Minibinder design against bacterial 6,7-dimethyl-8-ribityllumazine synthase

Target sequence: MKTTVDTSGLPRIERPRAIHILCSKWYPELVRSLTTTCEKVLRANGFTDVITHTLPGSLELPLAARDLLAEDREHAIDAIICFGVIVKGETYHFEMISNECIRGLGDVMHEFRRPVIVEVIPVTDIAHAAVRAADDEYNKGIEAAVAAIEMIAWRRRVTRT

Starting binder sequence: NLSEEEAEKEFYKAYKRLDEAYEKLEDDGGDDDEFDSDEEYEEARREFFKRAAKYEKALEKNQ

Here is the predicted structure of the unmutated complex.
């Protein structure tokens, strides 16, 4: 199901820190569209330090996120945003890869208590991922950026960080 | 008004063309000096997303 989010009235983040985007190298036409759109929304909302990393696949996203946060001793990263596309029938272990990716990213988020936004898209046909990566208001890069901004604002308010 | 089978065929044809156009752009290092390659990529990209929308709509109709 395609959904949209309201980008008007987003909270203003004082002194935005870095956002790291981690993405799978597979299906680069889709993932690039997601990351480019996400970056545009972030920059329009004051995040000038946006770094994109391309990794061998979705299974590598949890370790990459963990290493970034473990090495971030000065708390210079406000959030991590992850993108990937996993297509059933093109990978024998579709459900295992999808579940381990999501579980691993959840563990990292809990371990380091930093927003880790997950837009890894498991689909039964790549067309379902494609419509979520098009150049329109349904692009999931928009939703990911909005979620990151909202989580950063919420956590700064309640945790004084 | 394409049937699901026709929409699927056109989508995967567009996907193959996009993948090929991207490989040409990547092989050139994404250099904008190769004007036709960049324009070819953008046209293939537009067609790909257009066909994706049509194919997904056909999938919804046929459940």
């Amino acid at each position: 199901m395609k959904t949209t989010v309201d980008t008007s009235g987003l909270p203003r983040i004082e002194r935005p820190r870095a956002i790291h985007i981690l993405c799978s190298k597979w299906y680069p036409e889709l993932v690039r569209s997601l990351t480019t759109t996400c970056e545009k929304v972030l920059r329009a909302n004051g995040f000038t330090d946006v770094i994109t990393h391309t990794l061998p696949g979705s299974l590598e996203l949890p370790l990459a996120a963990r290493d970034l946060l473990a090495e971030d001793r000065e708390h210079a990263i406000d959030a991590i945003i992850c993108f990937g596309v996993i297509v059933k029938g093109e990978t024998y272990h579709f459900e295992m890869i999808s579940n381990e990716c999501i579980r691993g990213l959840g563990d990292v988020m809990h371990e380091f208590r930093r927003p880790v936004i997950v837009e890894v898209i498991p689909v039964t046909d790549i067309a379902h991922a494609a419509v979520r990566a098009a150049d329109d208001e349904y692009n999931k890069g928009i939703e990911a950026a909005v979620a990151a901004i909202e989580m950063i604002a919420w956590r700064r308010r309640v945790t004084r960080t | 008004n394409l049937s699901e089978e026709e929409a699927e065929k056109e989508f995967y044809k567009a996907y193959k063309r996009l993948d090929e156009a991207y490989e040409k752009l990547e092989d050139d290092g994404g250099d904008d000096d190769e004007f036709d390659s960049d324009e070819e990529y953008e046209e293939a990209r537009r067609e790909f997303f257009k066909r994706a929308a049509k194919y997904e709509k056909a999938l919804e109709k046929n459940q």

Every structure and binding outcome here is a computed prediction, and nothing has been measured.

1. The first candidate has glutamine in place of Leu18 and arginine in place of Tyr22 on helix 1, with arginine in place of Ala53 and lysine in place of Glu56 on helix 3. Leu18 rests on target Glu29, Tyr22 covers target Pro28 and Glu29, and Ala53 grazes target Val131. Glu56 touches target Val131, hydrogen-bonds to His128 and forms a salt bridge with Arg132. This variant's affinity probably sinks far below that of the starting design. No reliable complex is predicted. New positive charges near target Arg132 may contribute, but the changes cannot be judged separately. The starting design remains the best design so far.

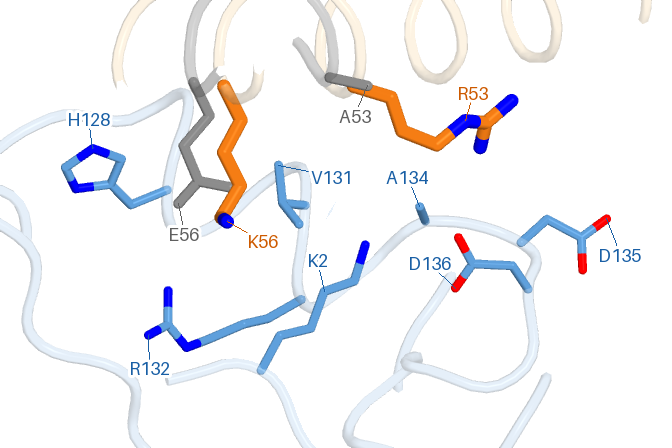
Lysine in place of binder Glu56 and arginine in place of Ala53, with old side chains in gray, new ones in orange, and target residues including His128, Val131 and Arg132 in blue. Only one of the repeated predictions is pictured each time, with dashes for its possible hydrogen bonds; the text counts only contacts that most of the models share.

2. This candidate has glycine in place of Phe11, whose ring reaches from helix 1 to target Ile126 and Ala127. In comparison to the best design so far, it shows a predicted loss of affinity. Gly11 only brushes Ile126. Binder Tyr12 and Tyr55 lose their hydrogen bonds to target Asp125, and Tyr22 leaves target Pro28, although Tyr15 gains contacts with target Tyr27 and Glu29. The ring likely both covers a nonpolar patch and steadies its neighbors. Phe11 stays.

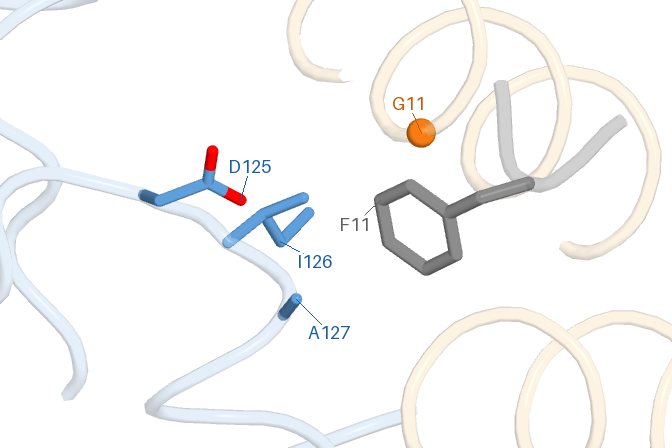
Glycine in place of binder Phe11, beside target Asp125, Ile126 and Ala127.

3. Here the binder has aspartate in place of Tyr12, leucine in place of Tyr15 and alanine in place of Leu18, all on helix 1, plus glutamine in place of Glu56. Both tyrosines lie against target Ile126, and Tyr12 hydrogen-bonds to target Asp125. Leu18 meets target Glu29, while Glu56 meets target His128, Val131 and Arg132. The predicted effect on binding, judged against the best design so far, is a large reduction. The binder cannot be placed with confidence. Smaller side chains and a negative charge facing Asp125 are plausible causes, though neither is isolated. The changes are dropped.

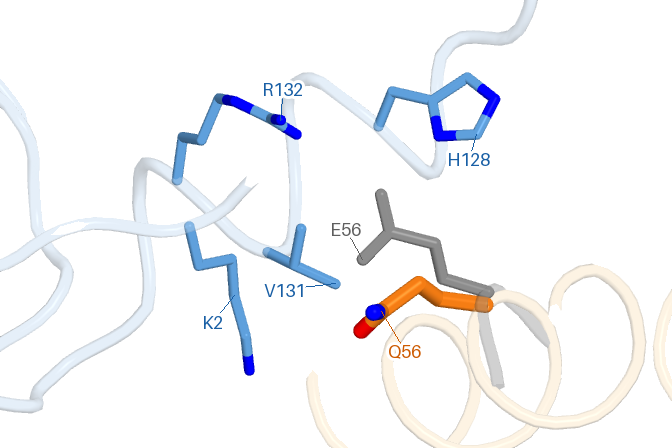
Glutamine in place of binder Glu56, overlaid on the earlier design's pose near target His128, Val131 and Arg132.

4. The change is glutamine in place of Ala53, a helix 3 residue in faint contact with target Val131. For predicted binding, this is a regression from the best design so far. Gln53 makes only glancing contact with target Lys2 and Val131, which does not explain the loss. Ala53 stays.

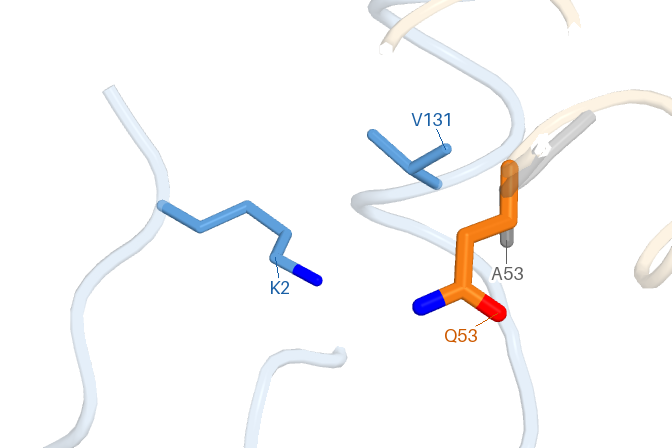
Glutamine in place of binder Ala53, with target Lys2 and Val131.

5. This candidate has lysine in place of Phe49, which extends from helix 3 onto target Leu30, Ala130, Ala133 and Ala134. The change yields a binder expected to grip the target far less firmly than the best design so far. No dependable binding arrangement emerges. A surface of leucine and alanines suits an aromatic ring, and probably cannot repay the cost of stripping water from a charged lysine. Phe49 is retained.

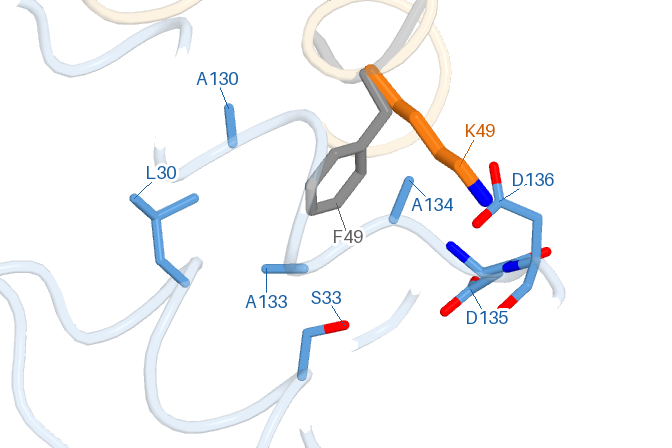
Lysine in place of binder Phe49, overlaid on the earlier design's pose near target Leu30, Ala130, Ala133 and Ala134.

6. Next is arginine in place of Tyr12, which hydrogen-bonds to target Asp125 and leans on Ile126. The variant's affinity probably stays about level with the best design so far. Arg12 forms a salt bridge with Asp125 but gives up Ile126, and binder Tyr55 stops packing against Asp125. The charge pair may roughly offset the lost contacts. Tyr12 is kept.

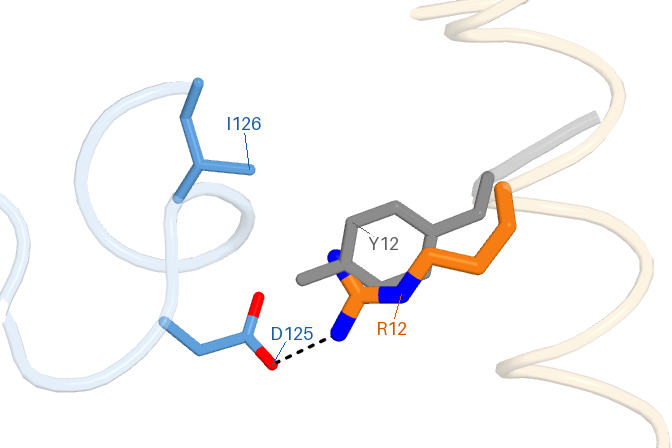
Arginine in place of binder Tyr12, beside target Asp125 and Ile126.

7. This candidate has methionine in place of Tyr55 on helix 3. The tyrosine lies over target Asp125 and Ala127 and hydrogen-bonds to the aspartate. Compared with the best design so far, the binder shows a loss of predicted affinity. Met55 still reaches Ala127 but not Asp125, and binder Tyr12 also loses its hydrogen bond to that residue. Methionine has no hydrogen-bond donor in its side chain, so it likely replaces only the nonpolar part of tyrosine's role. Tyr55 stays.

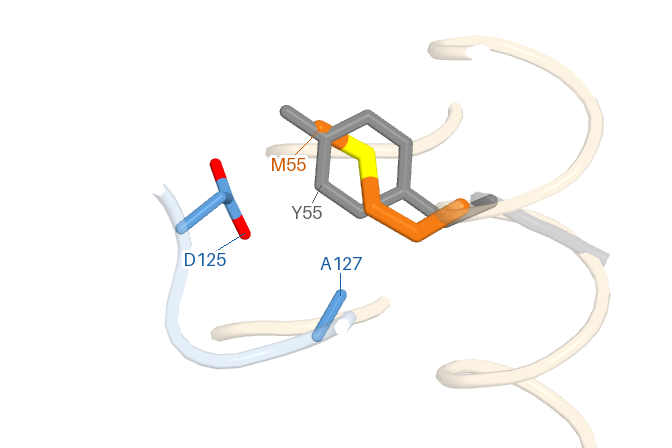
Methionine in place of binder Tyr55, with target Asp125 and Ala127.

8. The change is serine in place of Asp32, a helix 2 residue with no consistent target contact. The computed effect on binding, judged against the best design so far, is an improvement. Binder Ser32 only grazes target Arg32, but binder Phe35 now rests on that arginine and Asp19 meets target Glu29. The benefit may be indirect, with this side of the binder settling closer to the target. Ser32 is carried forward in the new best design so far.

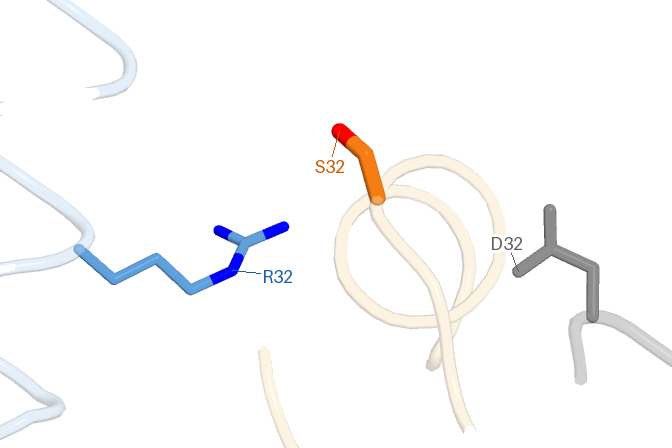
Serine in place of binder Asp32 near target Arg32, with the old binder overlaid on the new pose.

9. This candidate has valine in place of Leu59, which sits late in helix 3 and at this stage touches target Asp125 and His128. The prediction is a step back in binding from the best design so far. Val59 makes no lasting target contact, and binder Glu56 loses its hydrogen bond and packing with His128. Valine is probably too short to bridge the gap, and its branching is also less suited to a helix. Leu59 stays.

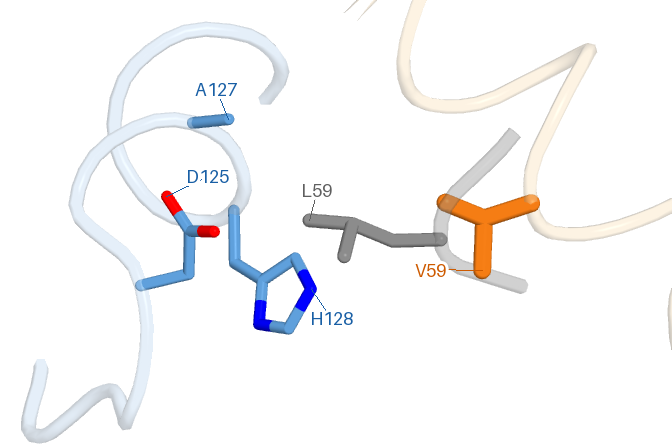
Valine in place of binder Leu59, near target Asp125, Ala127 and His128.

10. Here the binder has phenylalanine in place of Tyr15, which contacts target Ile126 from helix 1. The change yields a binder predicted to grip about as firmly as the best design so far. Phe15 keeps Ile126 and adds target Tyr27, while the backbone of binder Ser32 gains a hydrogen bond to target Arg32. In this design the ring appears to matter more than the hydroxyl. Tyr15 is kept.

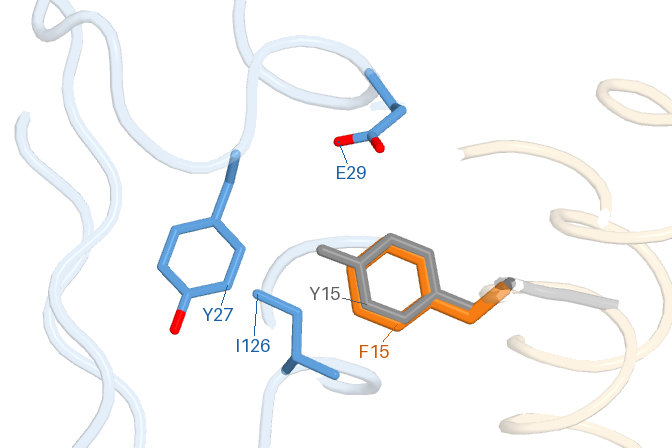
Phenylalanine in place of binder Tyr15, with target Tyr27, Glu29 and Ile126.

11. This candidate combines leucine in place of Phe11, phenylalanine in place of Tyr22, tyrosine in place of Phe35 and leucine in place of Phe49, spanning all three helices. Phe11 covers target Ile126 and Ala127, Tyr22 covers target Pro28 and Glu29, Phe35 meets target Arg32, and Phe49 sits on the patch around target Leu30 and Ala130. Affinity probably falls far below that of the best design so far. The prediction offers no trustworthy complex. Two leucines may fill less space than the rings they replace, but no single change can be blamed. None is kept.

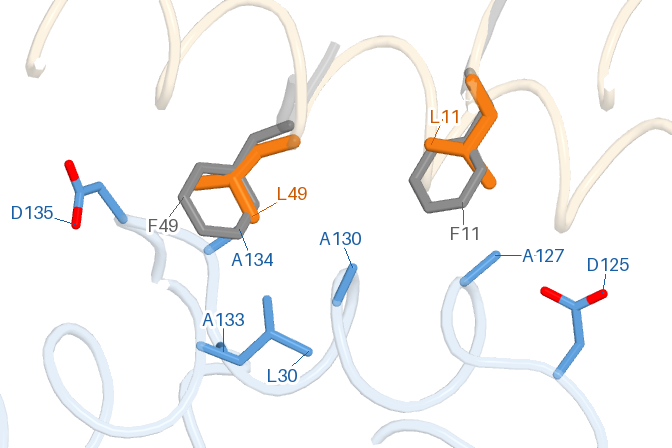
Leucines in place of binder Phe49 and Phe11, overlaid on the earlier design's pose near target Leu30, Ala127, Ala130 and Ala134.

12. Next is glutamine in place of Ser32, the helix 2 residue that lightly touches target Arg32. In comparison to the best design so far, predicted affinity shows essentially no change. Gln32 hydrogen-bonds to the arginine, but a bond between flexible side chains may gain little over their bonds to water. Either neutral residue seems acceptable here, and Ser32 stays.

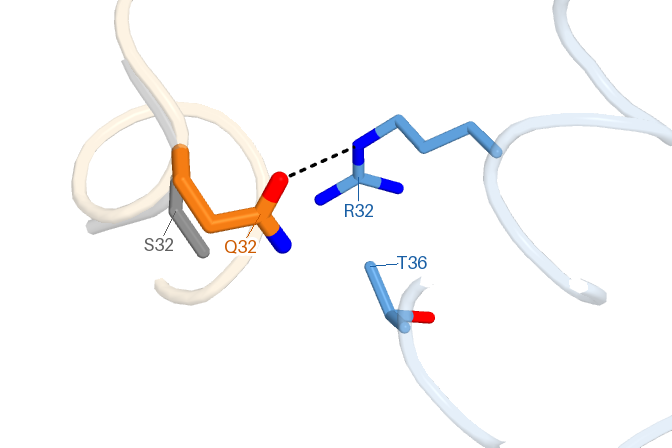
Glutamine in place of binder Ser32, with target Arg32 and Thr36.

13. This candidate has glutamine in place of Glu56 as its only change. The helix 3 glutamate currently lies against target Ala127, His128 and Val131 and hydrogen-bonds to the histidine. The modelled effect on binding, relative to the best design so far, is a reduction. Gln56 keeps the hydrogen bond and the Val131 contact but no longer packs against Ala127 or His128, and binder Leu59 comes away from target Asp125 and His128. Lost packing is a likely cause. The change is dropped.

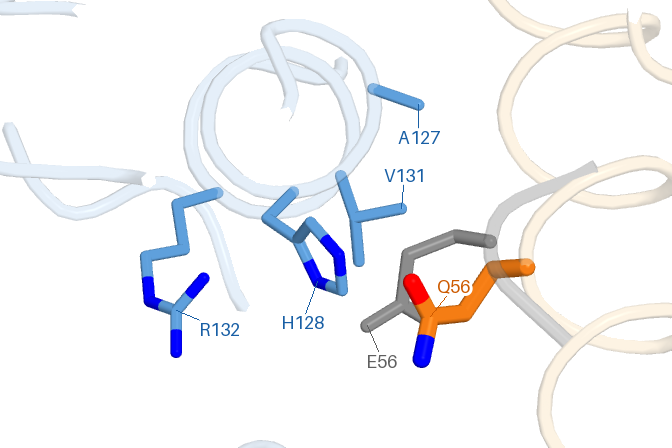
Glutamine in place of binder Glu56, beside target Ala127, His128, Val131 and Arg132.

14. The change is tyrosine in place of Arg45 on helix 3. The arginine hydrogen-bonds to target Ser33 and forms a salt bridge with target Asp135. Predicted binding shows a large regression from the best design so far. The binder's position on the target becomes uncertain. Tyrosine cannot supply the positive charge, and its rigid ring may fit poorly where a flexible chain lay. Arg45 stays.

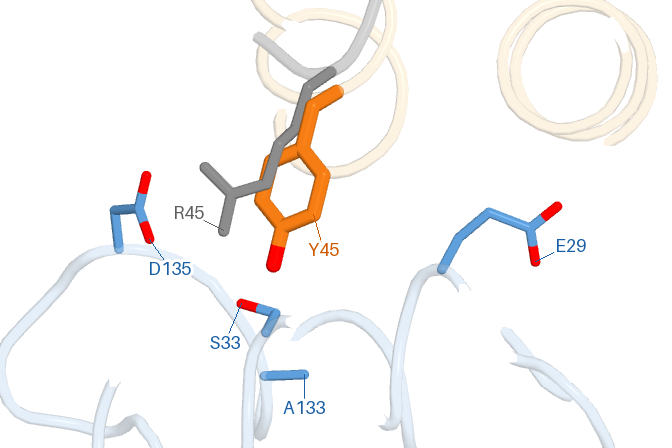
Tyrosine in place of binder Arg45, overlaid on the earlier design's pose near target Glu29, Ser33, Ala133 and Asp135.

15. This candidate has alanine in place of Gly30, a loop residue that makes no regular contact with the target. It is expected to grip the target more firmly than the best design so far. Ala30 makes no such contact either, so the interface does not explain the gain. One possibility is that alanine restricts the loop and helps hold the helices in position. Ala30 joins Ser32 in the new best design so far.

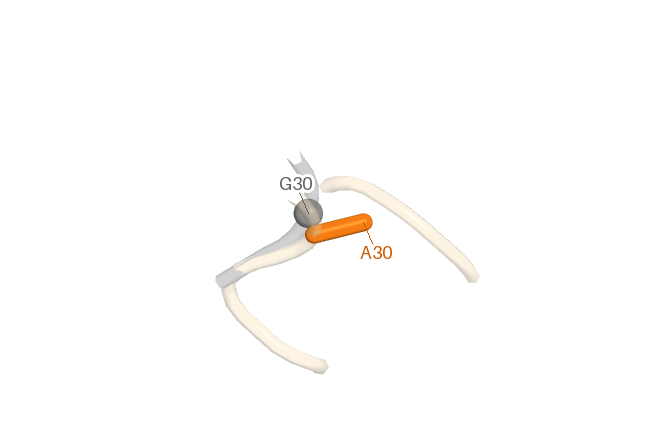
Alanine in place of binder Gly30, with no target residue near enough to be drawn.

16. Here helix 1 has phenylalanine in place of Leu18 and glutamine in place of Asp19, while helix 3 has lysine in place of Arg46 and valine in place of Glu56. Leu18 and Asp19 touch target Glu29, the aspartate bringing like charges together. Arg46 has no stable target contact, and Glu56 meets target Ala127, His128 and Val131. The variant's affinity probably rises above that of the best design so far. Phe18 and Gln19 rest on Glu29, and both Gln19 and binder Tyr15 now hydrogen-bond to it. Val56 keeps the glutamate's packing without its hydrogen bond to His128. Binder Arg45 loses its bond to target Ser33, and Leu59 leaves target Asp125 and His128. Exchanging repulsion for hydrogen bonds at Glu29 is a plausible reason, though no change is isolated. All four are carried forward.

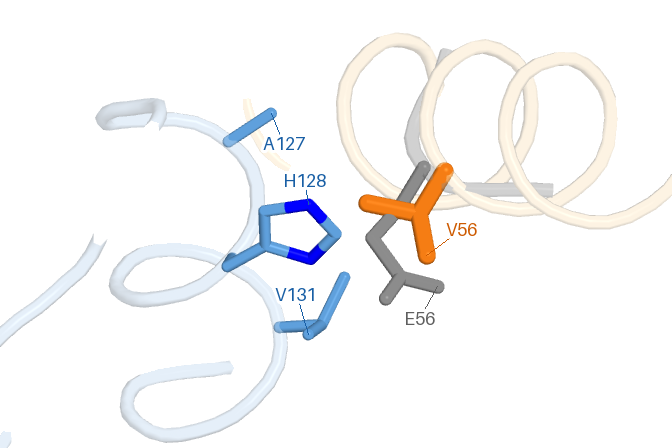
Valine in place of binder Glu56, with target Ala127, His128 and Val131.

17. This candidate has asparagine in place of Tyr22, the helix 1 ring lying over target Pro28 and Glu29. Compared with the best design so far, it shows a loss of computed affinity. Asn22 leaves both residues and hydrogen-bonds to target Arg32, which loses its salt bridge with binder Asp36. Binder Arg45 regains its bond to target Ser33. The new hydrogen bonds apparently do not make up for the lost ring packing and charge pair. Tyr22 stays.

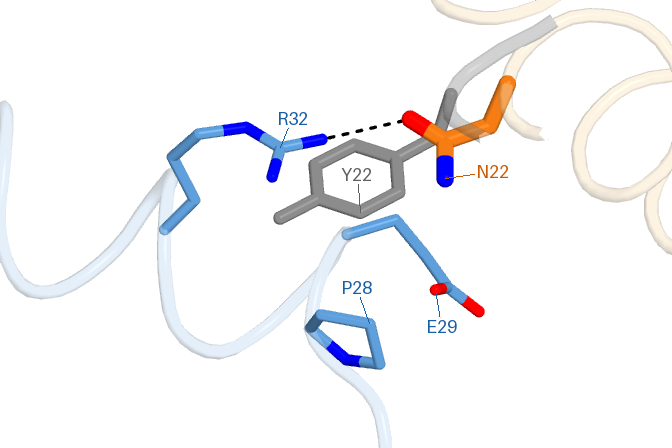
Asparagine in place of binder Tyr22, near target Pro28, Glu29 and Arg32.

18. This candidate has leucine in place of Tyr15 and tryptophan in place of Tyr22 on helix 1, with arginine in place of Tyr41 and leucine in place of Phe49 on helix 3. Tyr15 contacts target Glu29 and Ile126, Tyr22 covers target Pro28 and Glu29, Tyr41 brushes target Arg32, and Phe49 occupies the patch around target Leu30 and Ala130. The predicted effect on binding, judged against the best design so far, is a large reduction. No convincing complex forms in the prediction. Leucine at binder positions 15 and 49 also appears in candidates 3 and 11 respectively, which suggests that these rings matter, but it is never tried alone. The changes are dropped.

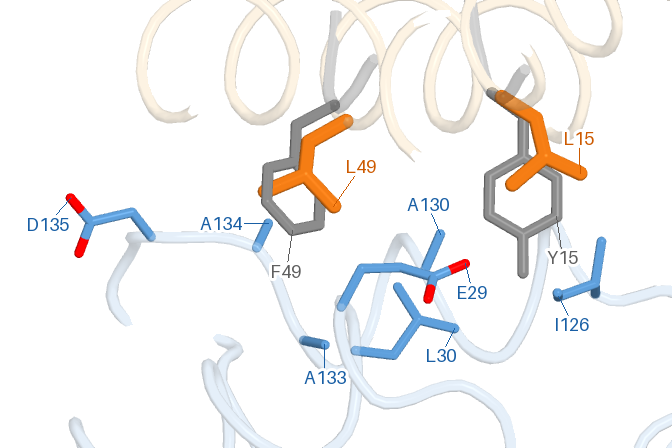
Leucines in place of binder Phe49 and Tyr15, with target Glu29, Leu30, Ile126 and Ala130.

The best design overall is candidate 16, which differs from the start by Phe18, Gln19, Ala30, Ser32, Lys46 and Val56. Its interface is modelled with confidence, and it is predicted to bind far better than the starting design.

Final binder sequence: NLSEEEAEKEFYKAYKRFQEAYEKLEDDGADSDEFDSDEEYEEARKEFFKRAAKYVKALEKNQ

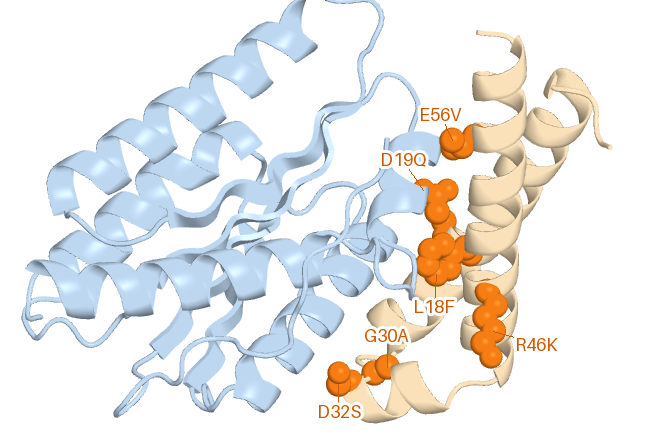
The whole final complex, with the target in pale blue, the binder in pale orange and the side chains that differ from the start as orange spheres.

The predictions favor aromatic rings over the target's nonpolar surface. Binder Phe48 and Phe49 cover target Leu30 and Ala130, with Phe49 extending to Ala133 and Ala134. Binder Phe11 and Tyr15 cover target Ile126, and Tyr22 covers target Pro28 and Glu29. At binder position 56, packing against target Ala127, His128 and Val131 seems more important than charge, although valine is seen there only alongside other changes.

Around this core, they favor partners for the target's charged residues. Target Asp125 takes hydrogen-bond donors at binder positions 55 and 12, with arginine about as good as tyrosine at 12. Target Glu29 appears to suit neutral donors such as Gln19 and Tyr15, with Phe18 alongside. Target Arg32 is met by binder Phe35 and Asp36, and arginine is strongly preferred to tyrosine at binder position 45, near target Asp135. Outside the main contacts, the binder does better with alanine than glycine at 30, and with a neutral polar residue than aspartate at 32.

The predictions argue against lysine at binder position 49, removing the rings at 11, 22 or 55, shortening Leu59, and glutamine at 53 or 56. An added hydrogen bond does not by itself improve predicted binding, particularly when packing is given up to make it.